The target is the ribosomal silencing factor RsfS from Bacteroidota, a protein that keeps the two ribosomal subunits from joining. The site considered here spans several strands, neighbouring loops and a helical stretch near the C-terminus.

Target sequence: MQEQSLLEAVIKGLQDKKASHINQLDLRELEHRIADYFIIAEAESKIQVRAIAQGVEDFALRMSKEKPYRTEGFENAEWIIVDFINIVVHIFQREARMHYQLEQLWGDAISTPIPD

The binder is a nanobody, numbered sequentially along its chain rather than by an antibody scheme.

Starting sequence: QVKLEESGGGLVQAGGSLRLSCAASGRFFLFYFLGWFRQTPGKERELVAAIERGGGSTHYADSVKGRFTISRDNAKSTVYLQMNSLKPEDTAVYYCAASLVPFENYYWGPGTQVTVSS

The predicted pose of the binder on its target:
């Protein structure tokens, strides 16, 4: 129930800040998983990527009273990770997402596209 | 953030082999681009070998191609450098490095000395 509330807050934060191509990876059935979910999205510019990351943090705090354990990559903003431990949010600049293809590494996860 | 610790350095005769290991701590080993760099006194650190986060794509400096092999063990959060057919010019301090975005904001280990005697 607490995890579901955070998941909803993260998705609303992404949508509010106009993140694109939001995809949920469900990792719960994988051995040695490091999280329950990855939520992956993109934006065109580094400025937008940073704004989305801040939006995710704001919505998580307001709706779920959750702060991230840590945020990584904020300064460079080609790829920001907002780590809530069981839910890990990945926000990419569009070109970086296409280049790194993080989702290919997790092909055994259940992938669910989230409407914009 | 990640902390890195190298091991496996030492003194070896030319033509010999060493295997360097780099243990990483932190949650996100799988996400890092990983590499080995080396440095001799008075020179800049140079990239020796790199491996993409999926483990399928590797890159090597021309001077070590065919002799060195980088690999990663995601279950043990460890990256390896197998160094074969060592030459005196391979003598250097070897550093393990990790980054989310290649060529930017590397996390570094403290380094391990490799000395190849003639």
């Amino acid at each position: 129930m607490q995890e579901q509330s955070l998941l909803e807050a993260v998705i609303k934060g992404l949508q509010d800040k106009k993140a694109s191509h939001i995809n949920q990876l469900d990792l719960r059935e994988l051995e040695h998983r490091i999280a329950d979910y990855f939520i992956i999205a993109e934006a065109e510019s580094k400025i937008q990527v940073r704004a989305i990351a801040q939006g995710v943090e704001d919505f998580a705090l307001r709706m779920s009273k959750e702060k991230p354990y840590r945020t990584e990559g904020f300064e460079n903003a080609e790829w920001i990770i907002v780590d809530f431990i069981n839910i890990v949010v990945h926000i990419f600049q569009r070109e970086a997402r296409m280049h790194y293809q993080l989702e290919q590494l997790w092909g055994d996860a259940i992938s669910t596209p989230i409407p914009d | 953030q990640v902390k890195l610790e190298e091991s496996g350095g030492g003194l070896v005769q030319a033509g010999g082999s060493l295997r360097l290991s780099c243990a990483a701590s932190g949650r996100f080993f799988l996400f890092y681009f990983l590499g080995w760099f080396r440095q001799t006194p008075g020179k800049e650190r140079e990239l020796v070998a790199a491996i993409e986060r999926g483990g399928g794509s590797t890159h090597y400096a021309d001077s070590v191609k065919g002799r060195f092999t980088i690999s990663r063990d995601n279950a043990k959060s460890t990256v390896y450098l197998q160094m074969n057919s060592l030459k005196p010019e391979d003598t250097a301090v070897y550093y393990c490095a990790a980054s989310l975005v290649p060529f930017e904001n590397y996390y570094w280990g403290p380094g391990t000395q490799v000395t190849v005697s003639s």

Every structure and every effect on binding below is a computer prediction, not a measurement. Each variant is built on and compared with the template, meaning the best design so far. The first template is the starting nanobody, which has no reliable placement on the target.

Problem. Is the variant with F28T in CDR1 and P102L in CDR3 predicted to bind worse than the template?

Solution. Yes, it is worse. A small polar side chain replaces an aromatic ring, and leucine removes proline's backbone constraint. Neither design docks convincingly, so contacts cannot explain the loss.

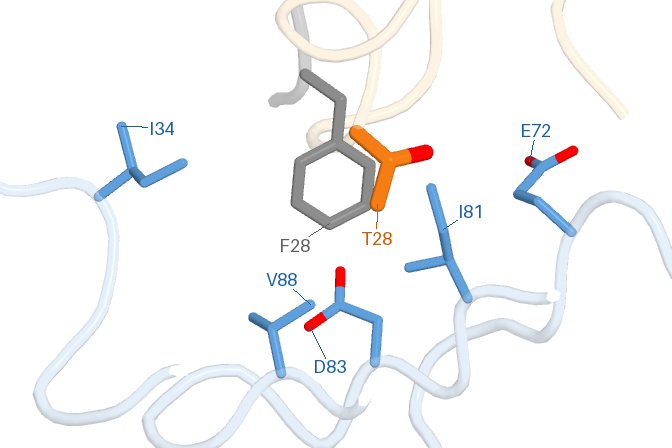
F28T near target Ile34, Glu72, Ile81 and Asp83, with the old side chain gray, the new one orange and target residues blue. Each close-up shows one of several predicted models, with close polar atoms joined by dashes; the text goes by what most predictions agree on, which may be fewer bonds.

Problem. Do F31S in CDR1 and P102V in CDR3 weaken or strengthen predicted binding?

Solution. They weaken it. Serine gives up a large nonpolar surface and valine frees the backbone, but with the pose still uncertain, neither can be blamed.

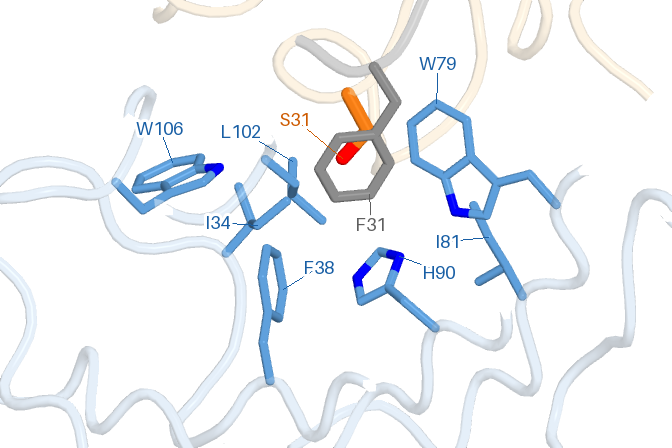
F31S with target Ile34, Phe38, Trp79 and Ile81.

Problem. With F28Y in CDR1 and V101A in CDR3, would the modelled complex be more or less stable?

Solution. Less stable. The binder gains a hydroxyl in one loop and loses two methyl groups in the other, and there is still no dependable interface to interpret.

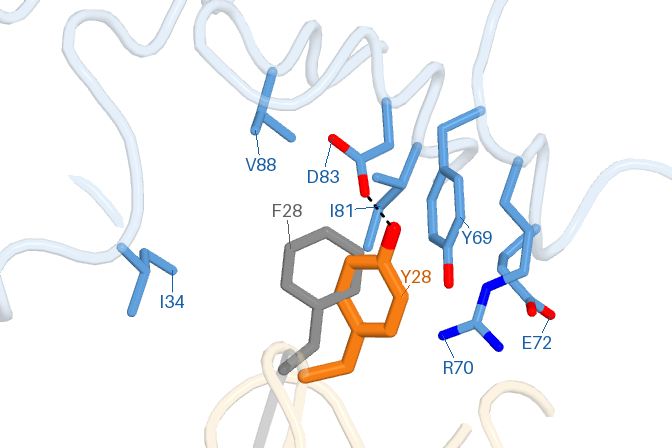
F28Y with target Arg70, Glu72, Ile81 and Asp83.

Problem. Do R27K in CDR1 and R53T in CDR2 make this a better predicted binder?

Solution. No, a worse one. Lysine keeps the charge but offers fewer hydrogen-bond donors than arginine, while threonine gives up both charge and reach. The placement remains unresolved, and so does the cause.

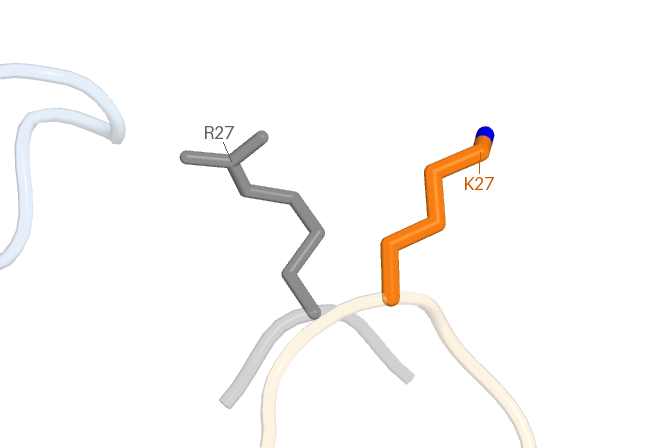
R27K, with the old binder laid onto the new pose and no target residue close enough to draw.

Problem. Do F31R in CDR1 and P102F in CDR3 compromise predicted binding?

Solution. Yes, they do. One loop trades a ring for a charge and the other acquires a ring, without the binder settling anywhere on the target.

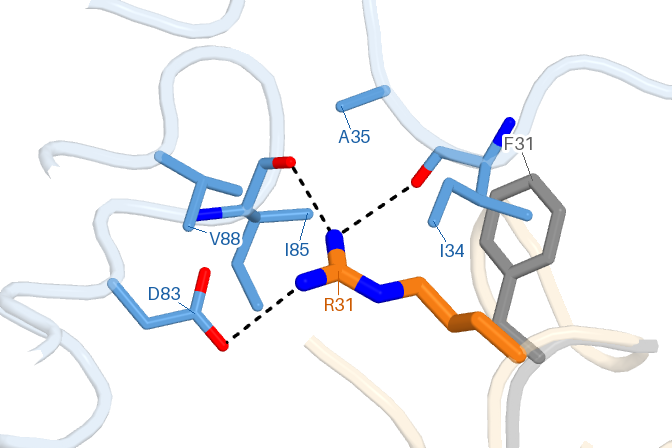
F31R near target Ile34, Asp83 and Ile85, with the old binder laid onto the new pose.

Problem. Is the variant with R27N and Y32F in CDR1 and L100V in CDR3 predicted to bind worse than the template?

Solution. Yes, it is worse. It sheds a positive charge, a hydroxyl and some aliphatic reach, and no trustworthy contacts show which matters.

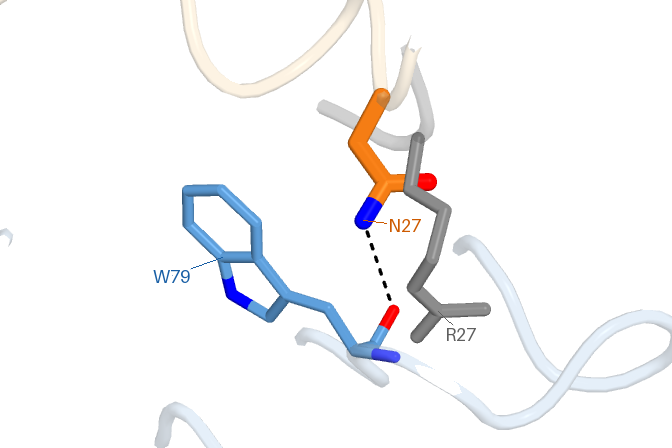
R27N near target Trp79, with the old binder laid onto the new pose.

Problem. Do F33Y in CDR1 and P102L in CDR3 weaken or strengthen predicted binding?

Solution. They weaken it, again without a credible pose. Every variant so far that replaces the binder's Pro102 has done worse, which may reflect a role in shaping CDR3, though each carries a second change.

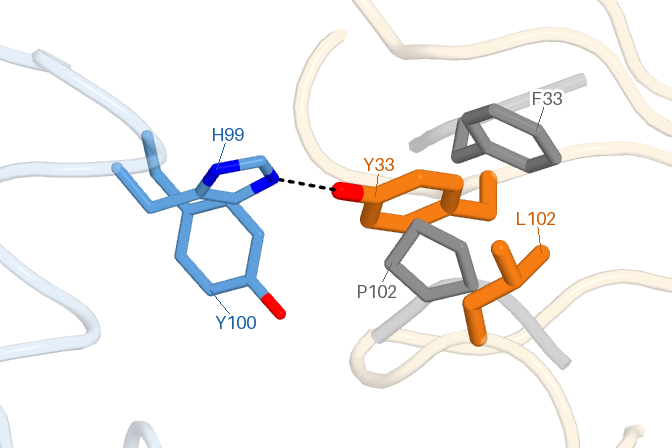
F33Y and P102L with target His99 and Tyr100.

Problem. With Y32E in CDR1, R53F in CDR2 and E104L in CDR3, would the modelled complex be more or less stable?

Solution. Less stable. Negative charge moves from CDR3 to CDR1, and two charged positions turn hydrophobic. The docking is too uncertain to supply a reason.

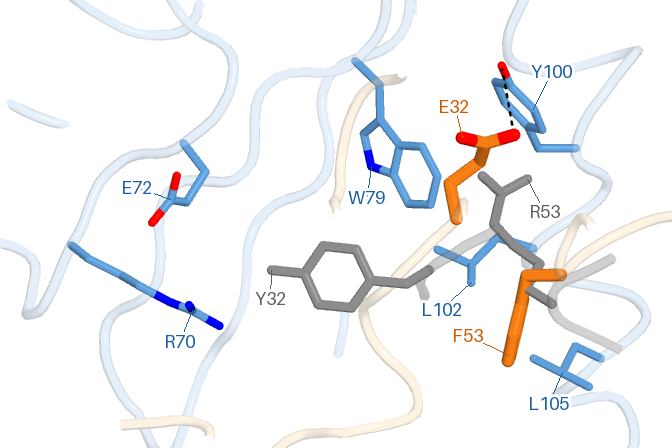
R53F and Y32E with target Arg70, Glu72, Trp79 and Leu105.

Problem. Do L30I in CDR1 and F103S in CDR3 make this a better predicted binder?

Solution. Yes, a far better one, and the nanobody now takes up a well-defined position. Its Ile30 rests against target Trp106, and its Ser103 hydrogen-bonds to target Glu78. A small hydroxyl plausibly suits that acidic loop residue better than a bulky ring, while isoleucine offers the tryptophan a nonpolar partner. The two changes cannot be credited separately, and both pass into the new template.

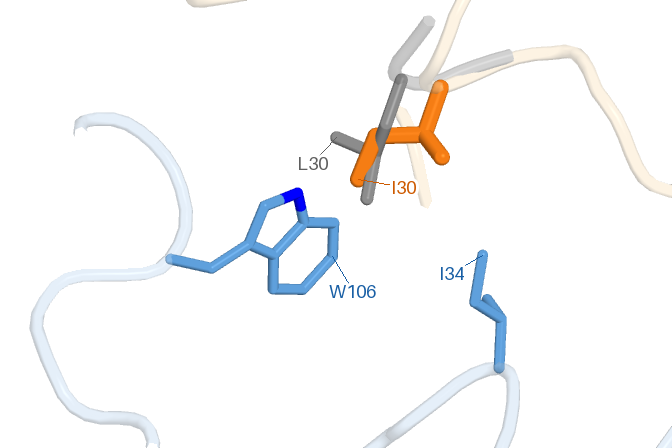
L30I with target Ile34 and Trp106.

Problem. Do P102L and S103G, both in CDR3, compromise predicted binding?

Solution. Yes, severely. Binder position 102 only grazes target Tyr100 as either proline or leucine, but glycine at 103 loses the hydrogen bond to target Glu78. A new contact between binder Phe28 and target Ile34 does not compensate. Both changes also loosen the backbone, so flexibility may add to the cost of the missing hydroxyl.

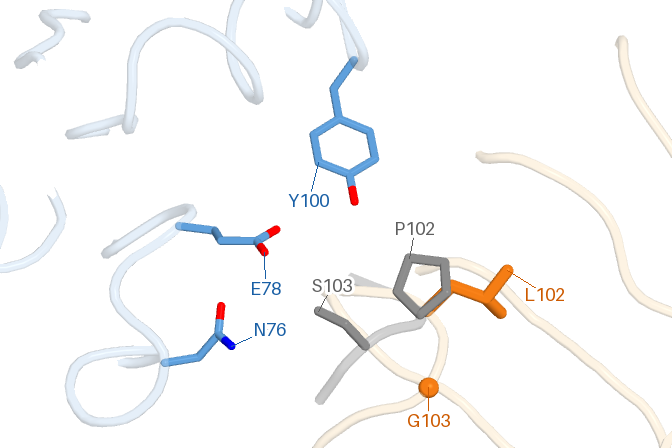
P102L and S103G with target Asn76, Glu78 and Tyr100.

Problem. Is the variant with F28L and Y32R in CDR1 and E104A in CDR3 predicted to bind worse than the template?

Solution. Yes, far worse, and it no longer docks reliably. In the template, Phe28 lies against target Ile81 and Asp83, Tyr32 hydrogen-bonds to target Glu72, and Glu104 touches target Asn76. Arginine might seem a natural partner for a glutamate, but complementary charge does not rescue this combination.

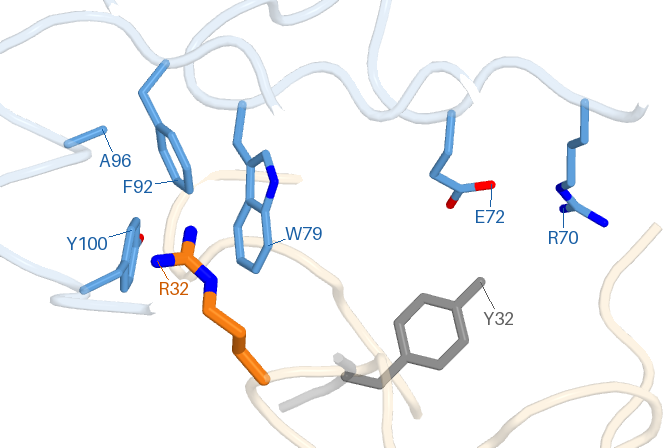
Y32R near target Arg70, Glu72 and Trp79, with the variant laid onto the earlier design's pose.

Problem. Do R27F and F31I in CDR1, with S103R in CDR3, weaken or strengthen predicted binding?

Solution. They weaken it greatly, and the pose becomes uncertain. The template's Arg27 forms a salt bridge with target Asp83 and hydrogen-bonds to the backbone of target Ile34 and Ile85, which phenylalanine's side chain cannot do. Its Phe31 sits among target Ile34, Phe38, Trp79, Ile81, His90 and Leu102, a largely hydrophobic pocket that isoleucine may underfill. The serine bonded to target Glu78 goes too, so any of these losses could be responsible.

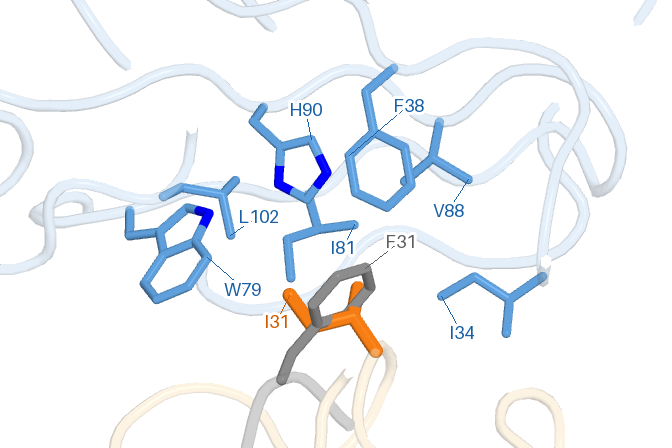
F31I with target Ile34, Phe38, Trp79, Ile81, His90 and Leu102.

Problem. With I30T in CDR1 and G54Y in CDR2, would the modelled complex be more or less stable?

Solution. Less stable. The binder's new Tyr54 leans on target Leu105, which glycine hardly reached, and its Arg27 adds close contact with target Asp83. However, Thr30 loses isoleucine's hold on target Trp106. That nonpolar contact may be worth more than the gains, or CDR2 may need its glycine.

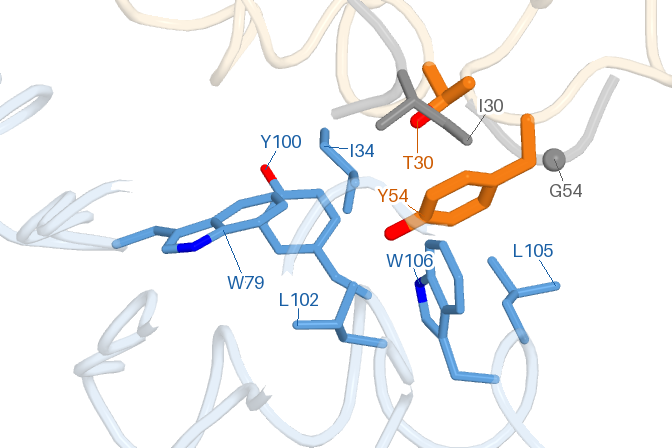
G54Y and I30T with target Ile34, Leu105 and Trp106.

Problem. Do L34M in CDR1, with V101T and S103F in CDR3, make this a better predicted binder?

Solution. No, a far worse one, with no settled placement. The template's Leu34 has no lasting target contact, but its Val101 nestles against target Trp79 and Tyr100, where threonine would bring a hydroxyl to aromatic surfaces. Restoring Phe103 also removes the hydrogen-bond donor for target Glu78. The CDR3 changes are therefore the likelier causes.

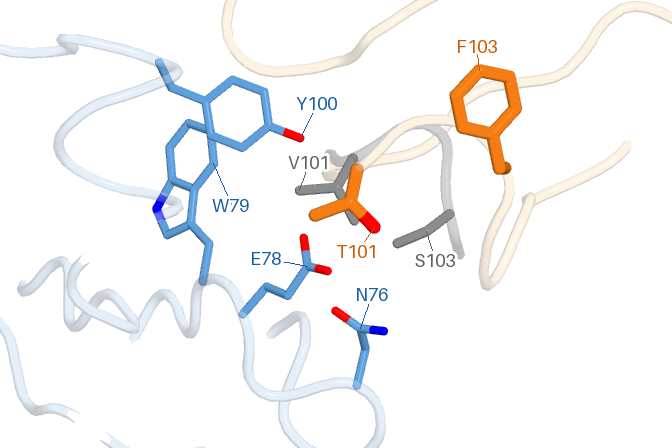
V101T and S103F with target Glu78, Trp79 and Tyr100.

Problem. Do F28Y in CDR1 and E104H in CDR3 compromise predicted binding?

Solution. No, the variant roughly matches the template, which stays in place. Binder Tyr28 gives up phenylalanine's contact with target Ile81, but meets target Arg70 and Glu72 and hydrogen-bonds to Asp83. Binder His104 adds a hydrogen bond to target Asn76, which glutamate only touched. Elsewhere, binder Phe31 reaches target Trp106, while binder Tyr32 loses its bond to target Glu72. Gains and losses appear to cancel.

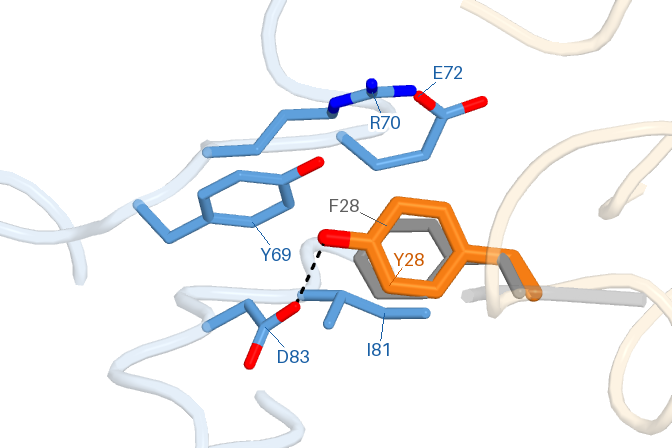
F28Y with target Arg70, Glu72, Ile81 and Asp83.

Problem. Is the variant with R27Y and F28L in CDR1 and L100A in CDR3 predicted to bind worse than the template?

Solution. Yes, far worse, and its position is no longer clear. Tyrosine cannot reproduce the salt bridge from binder Arg27 to target Asp83. Alanine is probably too short to cover target Glu72, Trp79 and Ile81 as binder Leu100 does. With the ring beside target Ile81 and Asp83 also replaced, no single cause can be picked out.

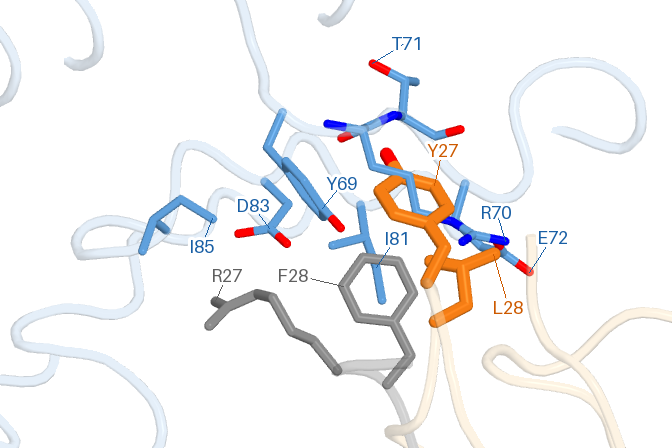
R27Y and F28L near target Tyr69, Ile81, Asp83 and Ile85, with the variant laid onto the earlier design's pose.

Problem. Do V101L and Y107Q, both in CDR3, weaken or strengthen predicted binding?

Solution. They weaken it sharply, leaving no reliable pose. Leucine is as nonpolar as valine, but its longer shape may fit poorly against target Trp79 and Tyr100. The template's Tyr107 both lies against and hydrogen-bonds to target Glu72, and glutamine may lack the reach and flat surface to do the same.

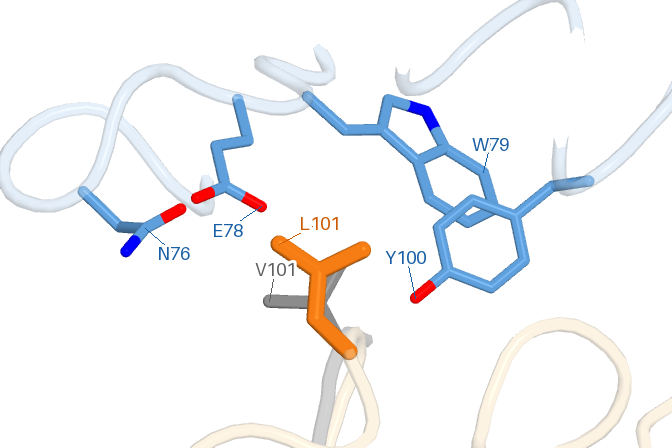
V101L with target Glu78, Trp79 and Tyr100.

Problem. With F28L, Y32F and L34M, all in CDR1, would the modelled complex be more or less stable?

Solution. Much more stable, and all three changes enter the template. Binder Leu28 keeps the contacts with target Ile81 and Asp83 and adds Glu72. Binder Phe32 rests against that glutamate instead of hydrogen-bonding to it, so the bond is dispensable here. Binder Met34, like the leucine before it, has no persistent target contact and could act through loop support.

A snugger fit over the target's strands is plausible, but no change is isolated. Each has already appeared in a losing variant, so a failed combination need not condemn all its parts.

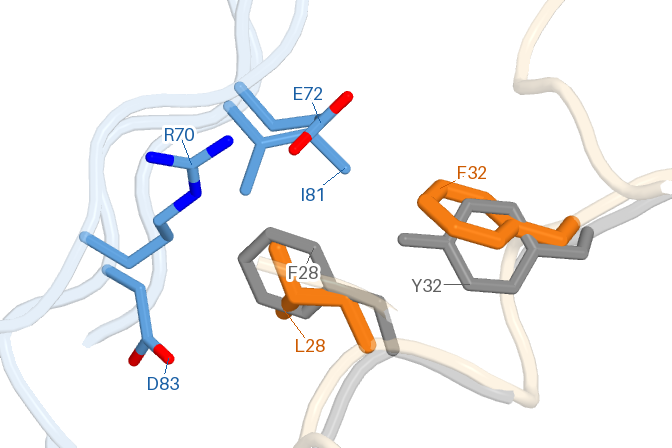
F28L and Y32F with target Arg70, Glu72, Ile81 and Asp83.

Problem. Do L28F and F31I in CDR1, with L100F in CDR3, make this a better predicted binder?

Solution. No, a far worse one, and the binder shifts. Its positions 28 and 31 lose steady contact, and its Phe100 keeps target Glu72 but loses Trp79 and Ile81. Binder Arg27 leaves target Tyr69 and the Ile34 backbone and approaches the like-charged Arg70. Binder Ile30 also leaves target Ile34, although binder Phe29 picks up that residue and Trp106. Since an earlier template docked well with Phe28, an underfilled pocket at binder position 31 or crowding at 100 seems the likelier explanation.

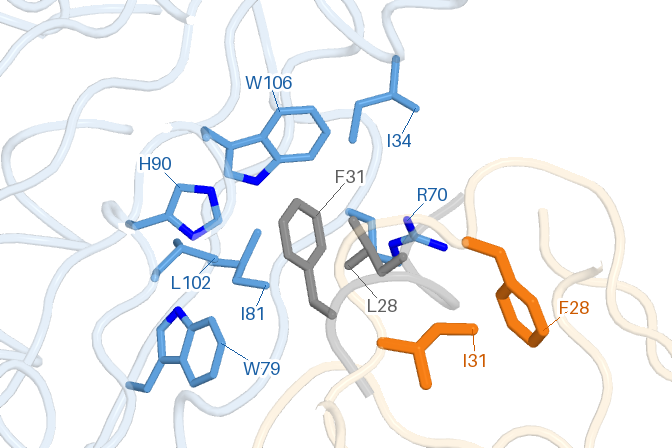
F31I and L28F with target Ile34, Arg70, Trp79 and Ile81.

The best design overall carries F28L, L30I, Y32F, L34M and F103S. It is predicted to bind far better than the starting nanobody, through a confidently modelled interface.

Final sequence: QVKLEESGGGLVQAGGSLRLSCAASGRLFIFFFMGWFRQTPGKERELVAAIERGGGSTHYADSVKGRFTISRDNAKSTVYLQMNSLKPEDTAVYYCAASLVPSENYYWGPGTQVTVSS

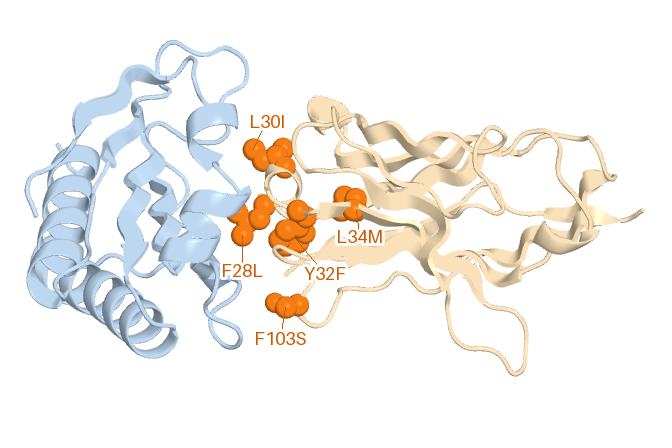
The final complex, with the target pale blue, the binder pale orange and side chains that differ from the start as orange spheres.

The predictions favor a binder that covers this target's hydrophobic centre with well-fitted side chains, though all these preferences are inferred from combined changes. The centre wants an aromatic ring at binder position 31, in the pocket around target Phe38, Trp79 and Ile81. Around it belong aliphatic residues: Leu28 and Leu100 over target Ile81 and Glu72, Ile30 against target Ile34 and Trp106, and Val101 against target Trp79 and Tyr100. Binder Phe32 adds a ring beside target Glu72, and binder Arg53 lies along target Trp79 and Leu105.

At the edges, the predictions favor specific polar partners: binder Arg27 for target Asp83 and the nearby backbone, a small hydroxyl at binder position 103 for target Asn76 and Glu78, and binder Tyr107 for target Arg70 and Glu72. Binder position 104 looks more tolerant, and its glutamate remains close to the like-charged target Glu72.

They disfavor variants that replace the binder's Arg27, Phe31 or Pro102, resize its Leu100 or Val101, make position 30 or 101 polar, put a charge at 32, or swap Ser103 for glycine or a bulky residue. Extra contacts elsewhere do not make up for such losses in these models.